# Reading a minibinder's interface with a FeoA protein

The target is a FeoA family protein from Parvularcula, a family associated with bacterial ferrous iron uptake.

Target sequence: MTPLHQLRRGETGRIATINEDDDALIADLADAGFHVGEVIELLERGAIGGTPLAVRVGRAIVAVRRREATAIMVERT

The binder is a 92-residue minibinder.

Starting design: SPKNKKLIAEEKFKNKDGEEKVFKVYKVDKPEPIEPKPGIATINVKLDKQDSVEEVIEVVRVMIKYIPKMNVKEARAIDGFTVLFFVAELKQ

This is the structural model for those sequences.
């Protein structure tokens, strides 16, 4: 189990946990398709400390910031 | 539908053909829903309420690589935050 930001470009992971306490952010992530058990693919990294990330989740491509990239824990698939 | 939006940044980028283009970032008071279309990936950008303009611009820079694969109409907030909206059309 590793933070999302530790995936390499093109790697996929299954969401194991989301370590976030802000209920509004948790709801927004769920609305974007980030659920435990969902498979995501890391597409691109930003220049600010390797974030934000572009990730594919379901049919969406979503930019996630450092906060989400450290909070979303995945198992490589 | 409320039309309050404030331009907060313009970001230059080069598309896949090398042409210089401009992407505009808006802060909106009330976000509009994103309606998915067949064959179009929805790109959702969610930023904190305390987001800086610099973080917003870097989100645009990360997503710019996908602009040739999608239709981008407007950046605006989702759920009352400063957020970028993208409508993407994936290649078949």
């Amino acid at each position: 189990m590793t933070p999302l930001h530790q995936l390499r470009r093109g790697e996929t992971g299954r969401i194991a946990t989301i370590n976030e306490d802000d209920d509004a952010l948790i709801a927004d992530l769920a609305d974007a398709g980030f659920h435990v058990g969902e498979v995501i693919e890391l597409l691109e990294r930003g220049a600010i400390g390797g974030t934000p990330l572009a990730v594919r989740v379901g049919r969406a491509i979503v930019a996630v910031r450092r906060r989400e990239a450290t909070a979303i824990m995945v198992e490589r698939t | 539908s409320p039309k309050n939006k404030k331009l907060i940044a313009e970001e230059k980028f080069k598309n896949k053909d090398g042409e210089e283009k401009v992407f505009k970032v808006y802060k909106v008071d009330k976000p509009e829903p994103i309606e998915p279309k067949p064959g179009i990936a929805t790109i959702n950008v969610k930023l904190d309420k305390q987001d800086s303009v610099e973080e917003v611009i870097e989100v645009v820079r990360v997503m710019i690589k996908y602009i040739p694969k999608m239709n981008v109409k407007e950046a605006r907030a989702i759920d009352g935050f400063t957020v970028l909206f993208f409508v993407a059309e994936l290649k078949q």

The target's site spans strands (L43 to R45, A54, R56, A60 to V64), a helical patch (L25, D28, L29, D31, A32) and loops (R9, G46, A47, P52, R65). All structures and binding effects here are computed, and none is a laboratory measurement.

Each step mutates the binder and compares the variant with the working design, the best one so far.

## Step 1: A41->I + D48->Y + E58->Y + L90->F

The binder's helix residue E58 lies against target A47, I48 and P52 and hydrogen-bonds to A47's backbone. Its loop residue D48 grazes target R65, while strand residues A41 and L90 make no steady contact. Do these mutations weaken the interaction?

Prediction: Yes, it weakens, and they are dropped. The variant has no reliable placement on the target. Tyrosine may fit poorly where E58 sat, but no mutation is isolated.

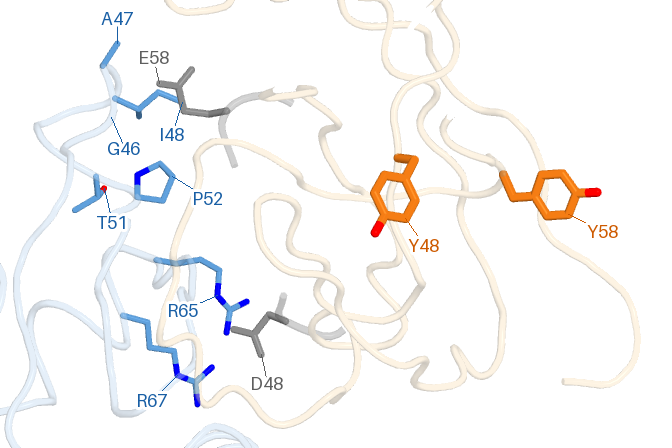
E58->Y and D48->Y on the earlier pose near target A47, I48, P52 and R65, with old side chains gray, new ones orange and target residues blue. These views use one predicted model apiece and draw its polar contacts as dashes; the text counts only contacts that most of the models share.

## Step 2: K5->R + D48->V + Y66->R

The binder's helix residue Y66 rests on target L43, E44 and I61 and hydrogen-bonds to L43's backbone. Binder D48 brushes target R65, and strand residue K5 has no lasting contact. Say what these mutations do to the interaction.

Prediction: They loosen it and are not kept. No dependable pose emerges, perhaps because this arrangement relies on the aromatic ring.

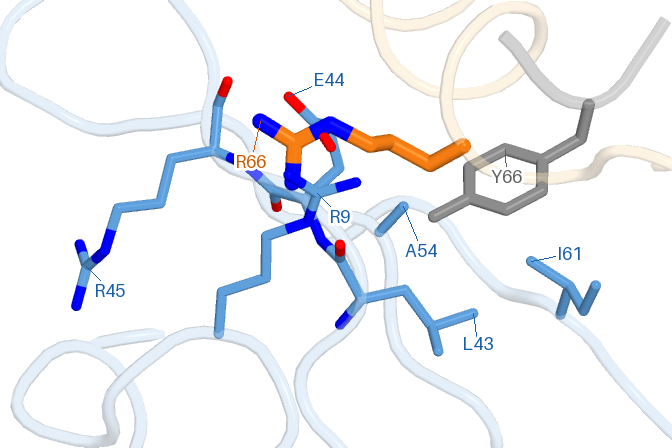
Y66->R on the earlier pose, near target L43, E44 and I61.

## Step 3: V59->M

V59, in the binder's helix, touches target P52. Determine whether binding rises after V59->M.

Prediction: No, it stays about flat, so valine remains. Methionine reaches target R65 as well as P52, but the pose shifts and binder Y66 loses its hydrogen bond to target L43. Gain and loss may cancel.

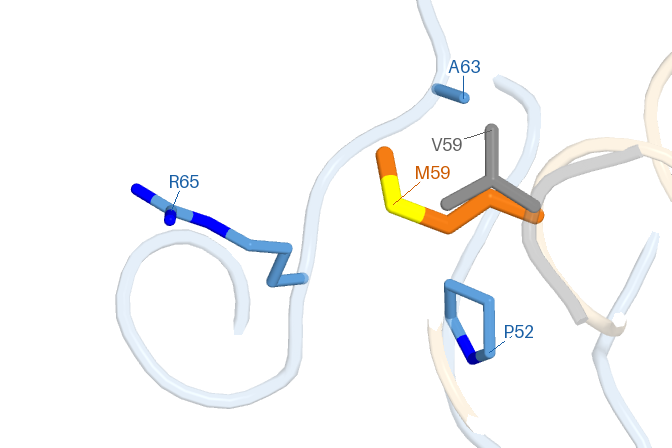
V59->M beside target P52, A63 and R65.

## Step 4: V45->P + K46->A + M63->S + F81->M

The binder's helix residue M63 sits against target I61 and A63. On a binder strand, V45 has no steady partner and K46 skims target R65; loop residue F81 skims target D28. Is this set likely to strengthen binding?

Prediction: No, it probably weakens it and is discarded. The placement becomes uncertain. Serine gives up hydrophobic surface and proline can disrupt a strand, so either could contribute.

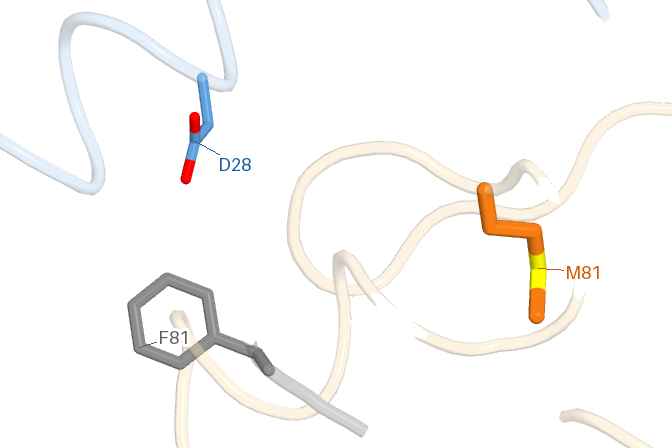
F81->M on the earlier pose, near target D28.

## Step 5: K65->Y

The binder's helix residue K65 lies along target E44 and forms a salt bridge with it, though the like-charged target R9 is close. Is the K65->Y variant worth pursuing for binding?

Prediction: No, it binds worse, with no trustworthy pose, so lysine stays. Pairing with E44 apparently matters more than relieving repulsion from R9.

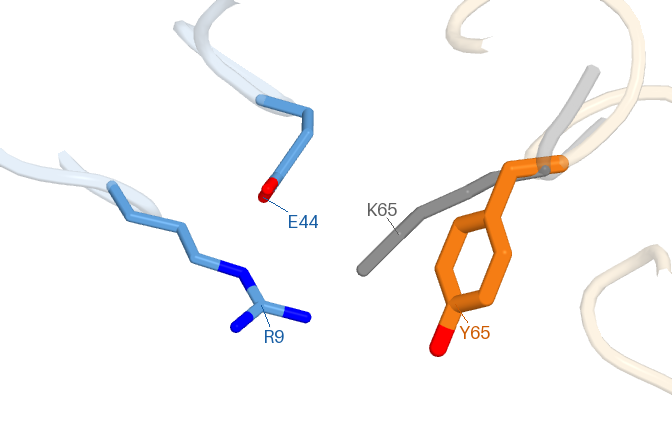
K65->Y beside target R9 and E44.

## Step 6: V22->K

V22, on a binder strand, has no steady target contact. Does the binder bind better with V22->K?

Prediction: No, about the same, and the working design stands. The lysine finds no partner either, although the pose shifts and binder K65 is no longer close to target R9.

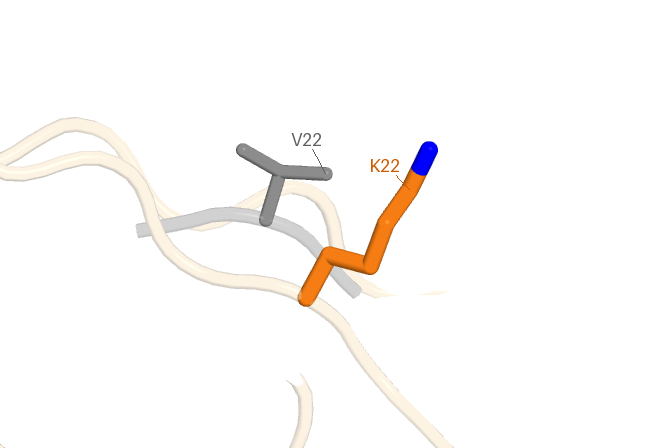
V22->K, with no target residue close enough to draw.

## Step 7: Y66->D

Binder Y66 covers target L43, E44 and I61 and hydrogen-bonds to L43's backbone. Does Y66->D weaken the interaction?

Prediction: Yes, it weakens, and tyrosine stays. No convincing pose is found. Aspartate is probably too short to cover this patch, and it brings negative charge toward target E44.

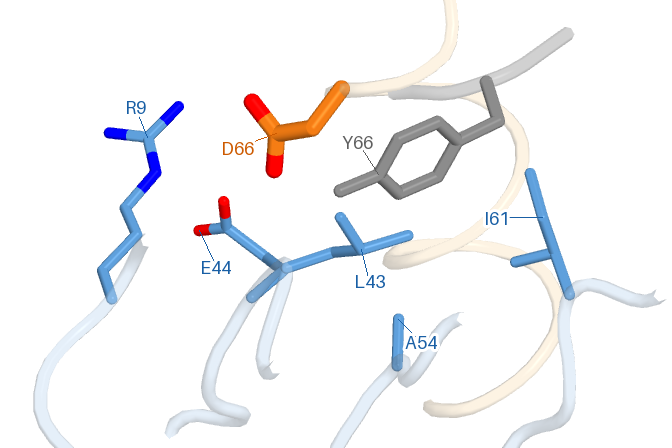
Y66->D on the earlier pose, near target L43, E44 and I61.

## Step 8: D48->V + D51->W + Y66->R

In the binder's loop, D48 grazes target R65 and D51 forms a salt bridge with it. Binder Y66 lies on target L43, E44 and I61. Say what these mutations do to the interaction.

Prediction: They tighten it, and the variant becomes the working design, in a different pose. Binder V48 meets target D28 and L29, and its backbone hydrogen-bonds to target R65. Binder W51 spreads over target P52, A63, V64 and R65. Binder R66 touches target L43, near the like-charged R56.

Step 2 shares the valine and arginine yet fares worse, which points to tryptophan's broad, largely nonpolar surface as an anchor. That step also carries K5->R, however, and D51->W is not tested alone.

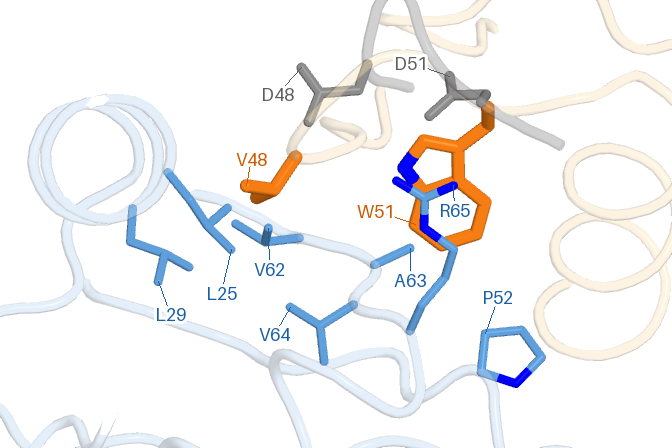
D48->V and D51->W near target L29, P52, A63, V64 and R65, with the earlier binder overlaid on the variant's pose.

## Step 9: V59->I + V62->A + M63->E

Along the binder's helix, V59 now touches target P52 and A63, V62 touches target E44 and P52, and M63 just reaches target A54. Determine whether binding rises after these mutations.

Prediction: No, it falls sharply, and none is kept. The pose becomes unreliable. Shrinking a packed valine and adding charge to this helix face are both plausible causes.

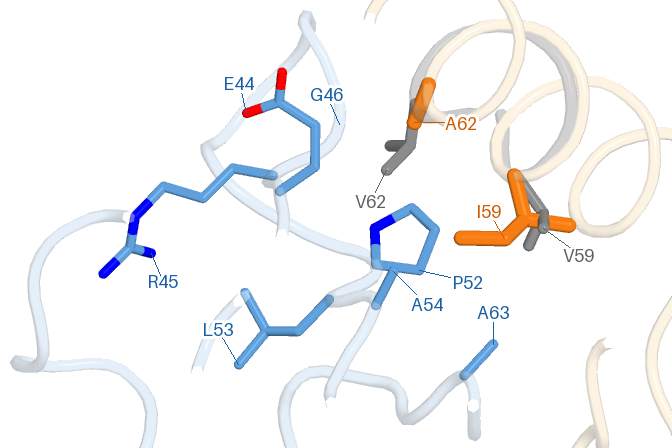
V62->A and V59->I near target E44, P52 and A63.

## Step 10: K46->P + V62->A + R66->M

Binder K46 now contacts target A60 and V62, and its backbone hydrogen-bonds to the backbone of target I61 and A63. The binder's own V62 touches target E44 and P52, and its R66 touches target L43. Is this set likely to strengthen binding?

Prediction: No, it probably weakens it greatly and is dropped. No credible pose remains. Proline lacks the amide hydrogen used in strand pairing, though V62->A, shared with step 9, is also suspect.

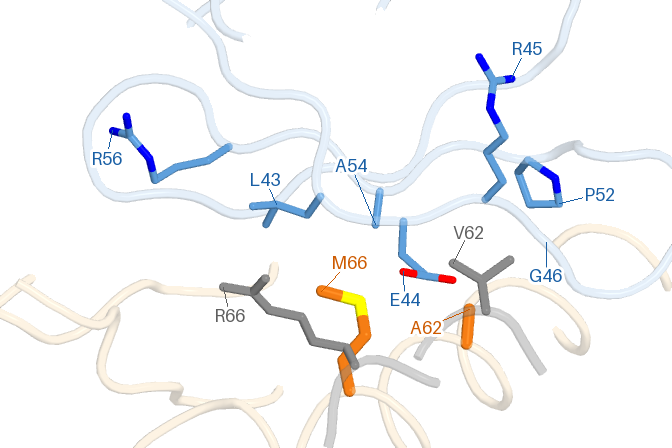
R66->M and V62->A near target L43, E44, P52 and R56.

## Step 11: A41->K

A41, on a binder strand, makes no lasting target contact. Is the A41->K variant worth pursuing for binding?

Prediction: Yes, it binds better and is carried forward. The lysine has no steady partner itself, so the effect seems indirect. Binder K49 gains a salt bridge with target D28, while binder V59 loses touch with target P52.

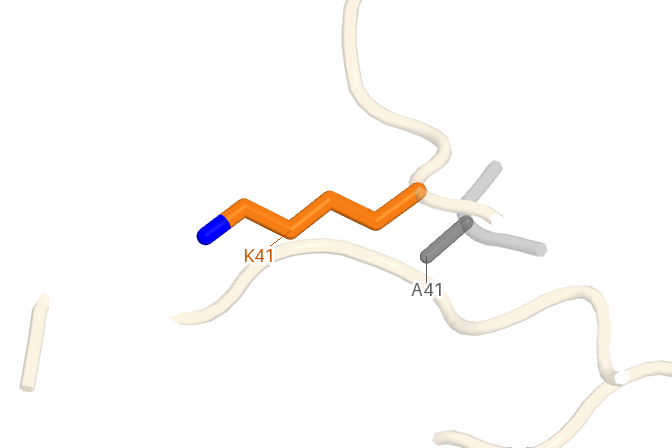
A41->K, with no target residue near enough to show.

## Step 12: V22->K + Q50->S + T82->G + V83->I

The binder's loop residue Q50 brushes target R65. Its strand residues V22 and V83 and loop residue T82 have no steady contacts. Does the binder bind better with these mutations?

Prediction: Yes, better, and all are kept. Only S50 among them engages the target, hydrogen-bonding to R65 through its backbone. Binder V45 gains target A63, and binder V59 regains target P52. Binder K49 loses its bridge to target D28, and binder V62 leaves target R45. The loop may sit more snugly, but the credit cannot be divided.

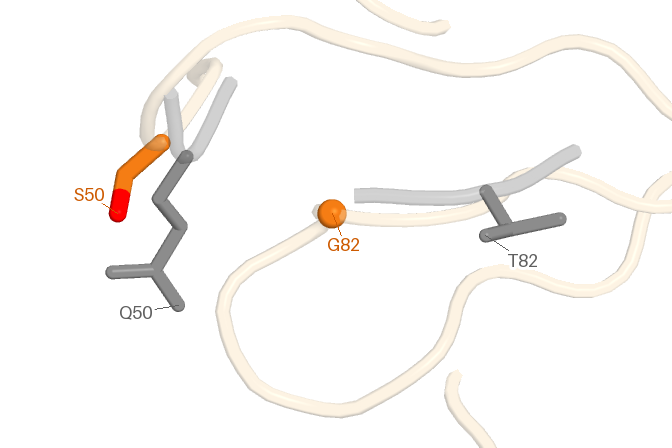
Q50->S and T82->G, with no target residue drawn.

## Step 13: D79->V

D79, on a binder strand, has no steady target partner. Does D79->V weaken the interaction?

Prediction: Yes, greatly, so aspartate stays. Valine makes no steady contact either. Binder V48 loses its backbone hydrogen bond to target R65, while binder V62 regains target R45. These changes hardly explain so large a drop; D79 may support the binder's own shape.

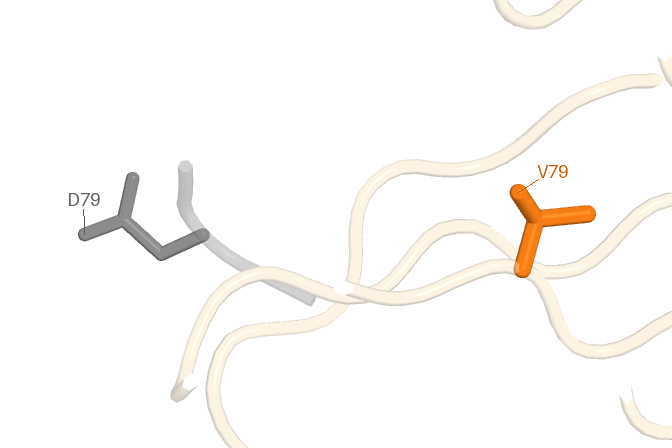
D79->V with the earlier binder overlaid on the variant's pose and no target residue in range.

## Step 14: K49->G + P68->S + F85->T

The binder's loop residue K49 forms a salt bridge with target D22 and leans on target L25. Its helix residue P68 and strand residue F85 make no steady contact. Say what these mutations do to the interaction.

Prediction: They tighten it and join the working design. Binder G49 only grazes target D28 and R65. However, binder R66 gains a salt bridge with target E44 and a hydrogen bond to target L43's backbone, and binder V62 meets target R45. A more flexible loop or a helix freed of proline might allow this, but neither is isolated.

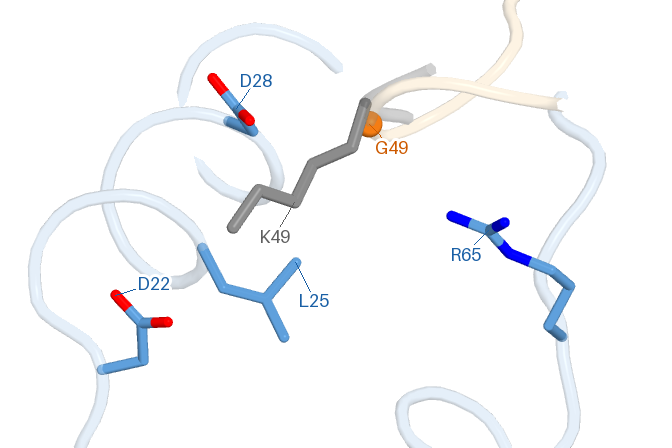
K49->G near target D22, L25, D28 and R65.

## Step 15: A88->I

A88, on a binder strand, has no lasting target contact. Determine whether binding rises after A88->I.

Prediction: No, it stays roughly level, and alanine remains. Isoleucine adds no contact. Binder R66 loses its salt bridge with target E44, suggesting that this bridge alone is not decisive.

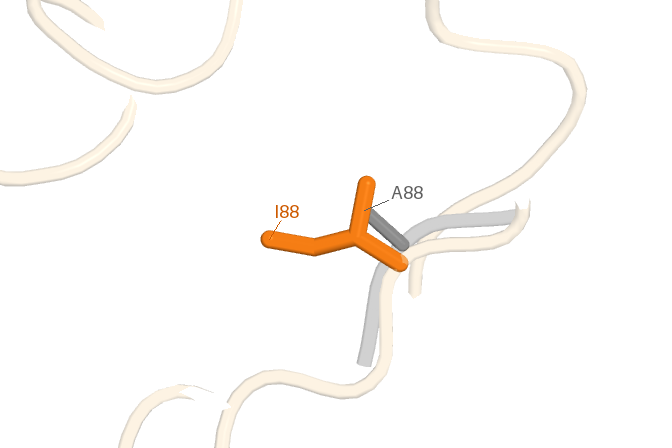
A88->I, with no target residue close enough to draw.

## Step 16: V48->D + W51->D + R66->Y

Binder V48 touches target D28 and L29 and hydrogen-bonds to R65, while binder W51 covers target P52 and A63 to R65. Binder R66 engages target L43 and E44, near the like-charged R9 and R56. Is restoring these starting residues likely to strengthen binding?

Prediction: No, it probably weakens it severely, and the reversal is dropped. The binder has no secure placement. The aspartates presumably cannot replace the nonpolar contacts, and one would face acidic target D28.

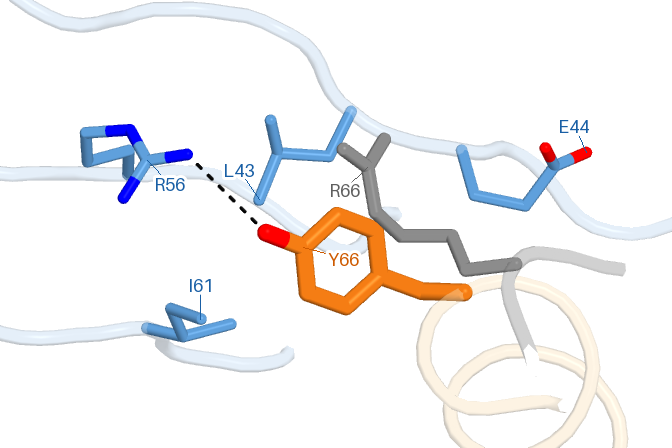
R66->Y beside target L43, E44, R56 and I61.

## Step 17: K46->E

Binder K46 lies against target A32 and V62 and pairs backbone to backbone with target I61 and A63. Is the K46->E variant worth pursuing for binding?

Prediction: No, it binds far worse, with no dependable pose, so lysine stays. Glutamate could make the same backbone bonds, so the side chain is the likely cause, perhaps through repulsion from nearby target D31.

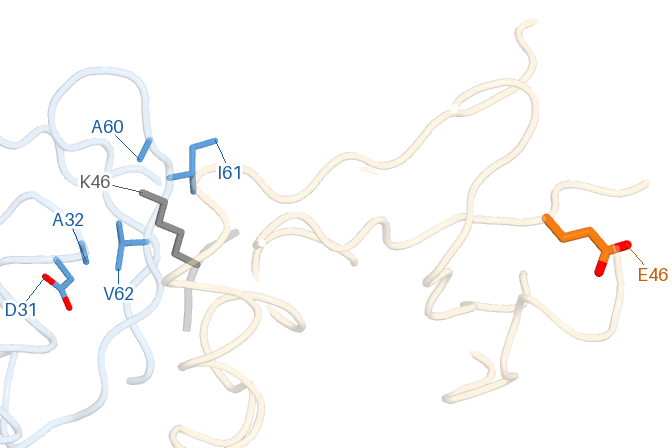
K46->E on the earlier pose, near target D31, A32, I61 and V62.

## Step 18: F23->M

F23, on a binder strand, makes no steady target contact. Does the binder bind better with F23->M?

Prediction: Yes, better, and methionine is carried forward. It has no steady target partner either, so the contacts do not explain the gain.

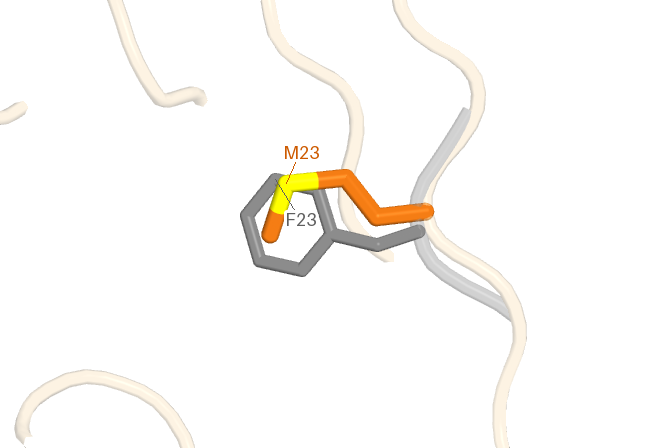
F23->M, with no target residue near enough to show.

## Step 19: K5->R

K5, on a binder strand, has no lasting target partner. Does K5->R weaken the interaction?

Prediction: No, it is essentially unaffected, and lysine remains. Arginine preserves the charge and adds no contact. This makes it a less likely cause of the loss in step 2, although the surrounding design differs.

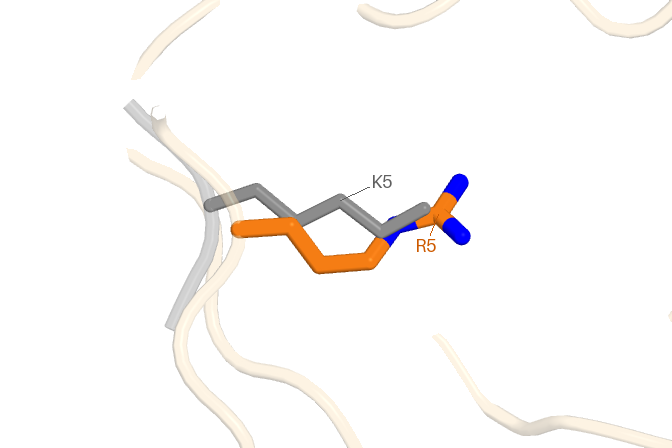
K5->R, with no target residue in range.

## The resulting design

The best design comes from step 18 and carries the mutations of steps 8, 11, 12, 14 and 18. It is predicted to bind far better than the starting design, with a confidently modelled interface.

Final sequence: SPKNKKLIAEEKFKNKDGEEKKMKVYKVDKPEPIEPKPGIKTINVKLVGSWSVEEVIEVVRVMIKRISKMNVKEARAIDGFGILTFVAELKQ

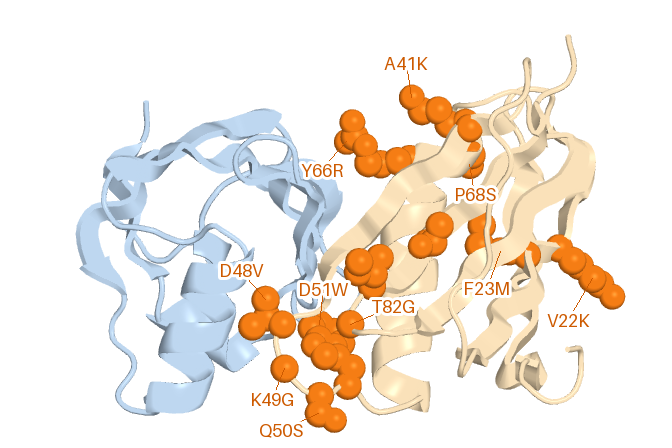
The whole final complex, with the target pale blue, the binder pale orange and side chains that differ from the start as orange spheres.

## What this target wants from a binder

The predictions favor a binder strand that pairs with the target's I61 to A63 stretch. Binder V45 supplies nonpolar contact there, and K46 supplies backbone hydrogen bonds and a long, positive side chain. Avoid glutamate at binder position 46, and probably proline.

In the following loop, they favor a small hydrophobic residue at binder position 48 against target D28 and L29, and a large aromatic at 51 over target P52, A63 and V64. The backbones of binder V48 and S50 hold target R65. This arrangement is predicted to bind better than the starting one with aspartates at 48 and 51.

Along the binder's helix, the models favor hydrophobic V59 and V62 around target P52, with E58 alongside and E55 bridging to target R65. Long, positive side chains at binder positions 65 and 66 suit the region around target E44, despite nearby R9 and R56. In the starting pose, tyrosine at 65 and aspartate at 66 each lower predicted binding, and both later variants containing V62->A fare far worse.

Away from the interface, the predictions favor keeping binder D79, K41 and M23, each of which matters without steadily touching the target.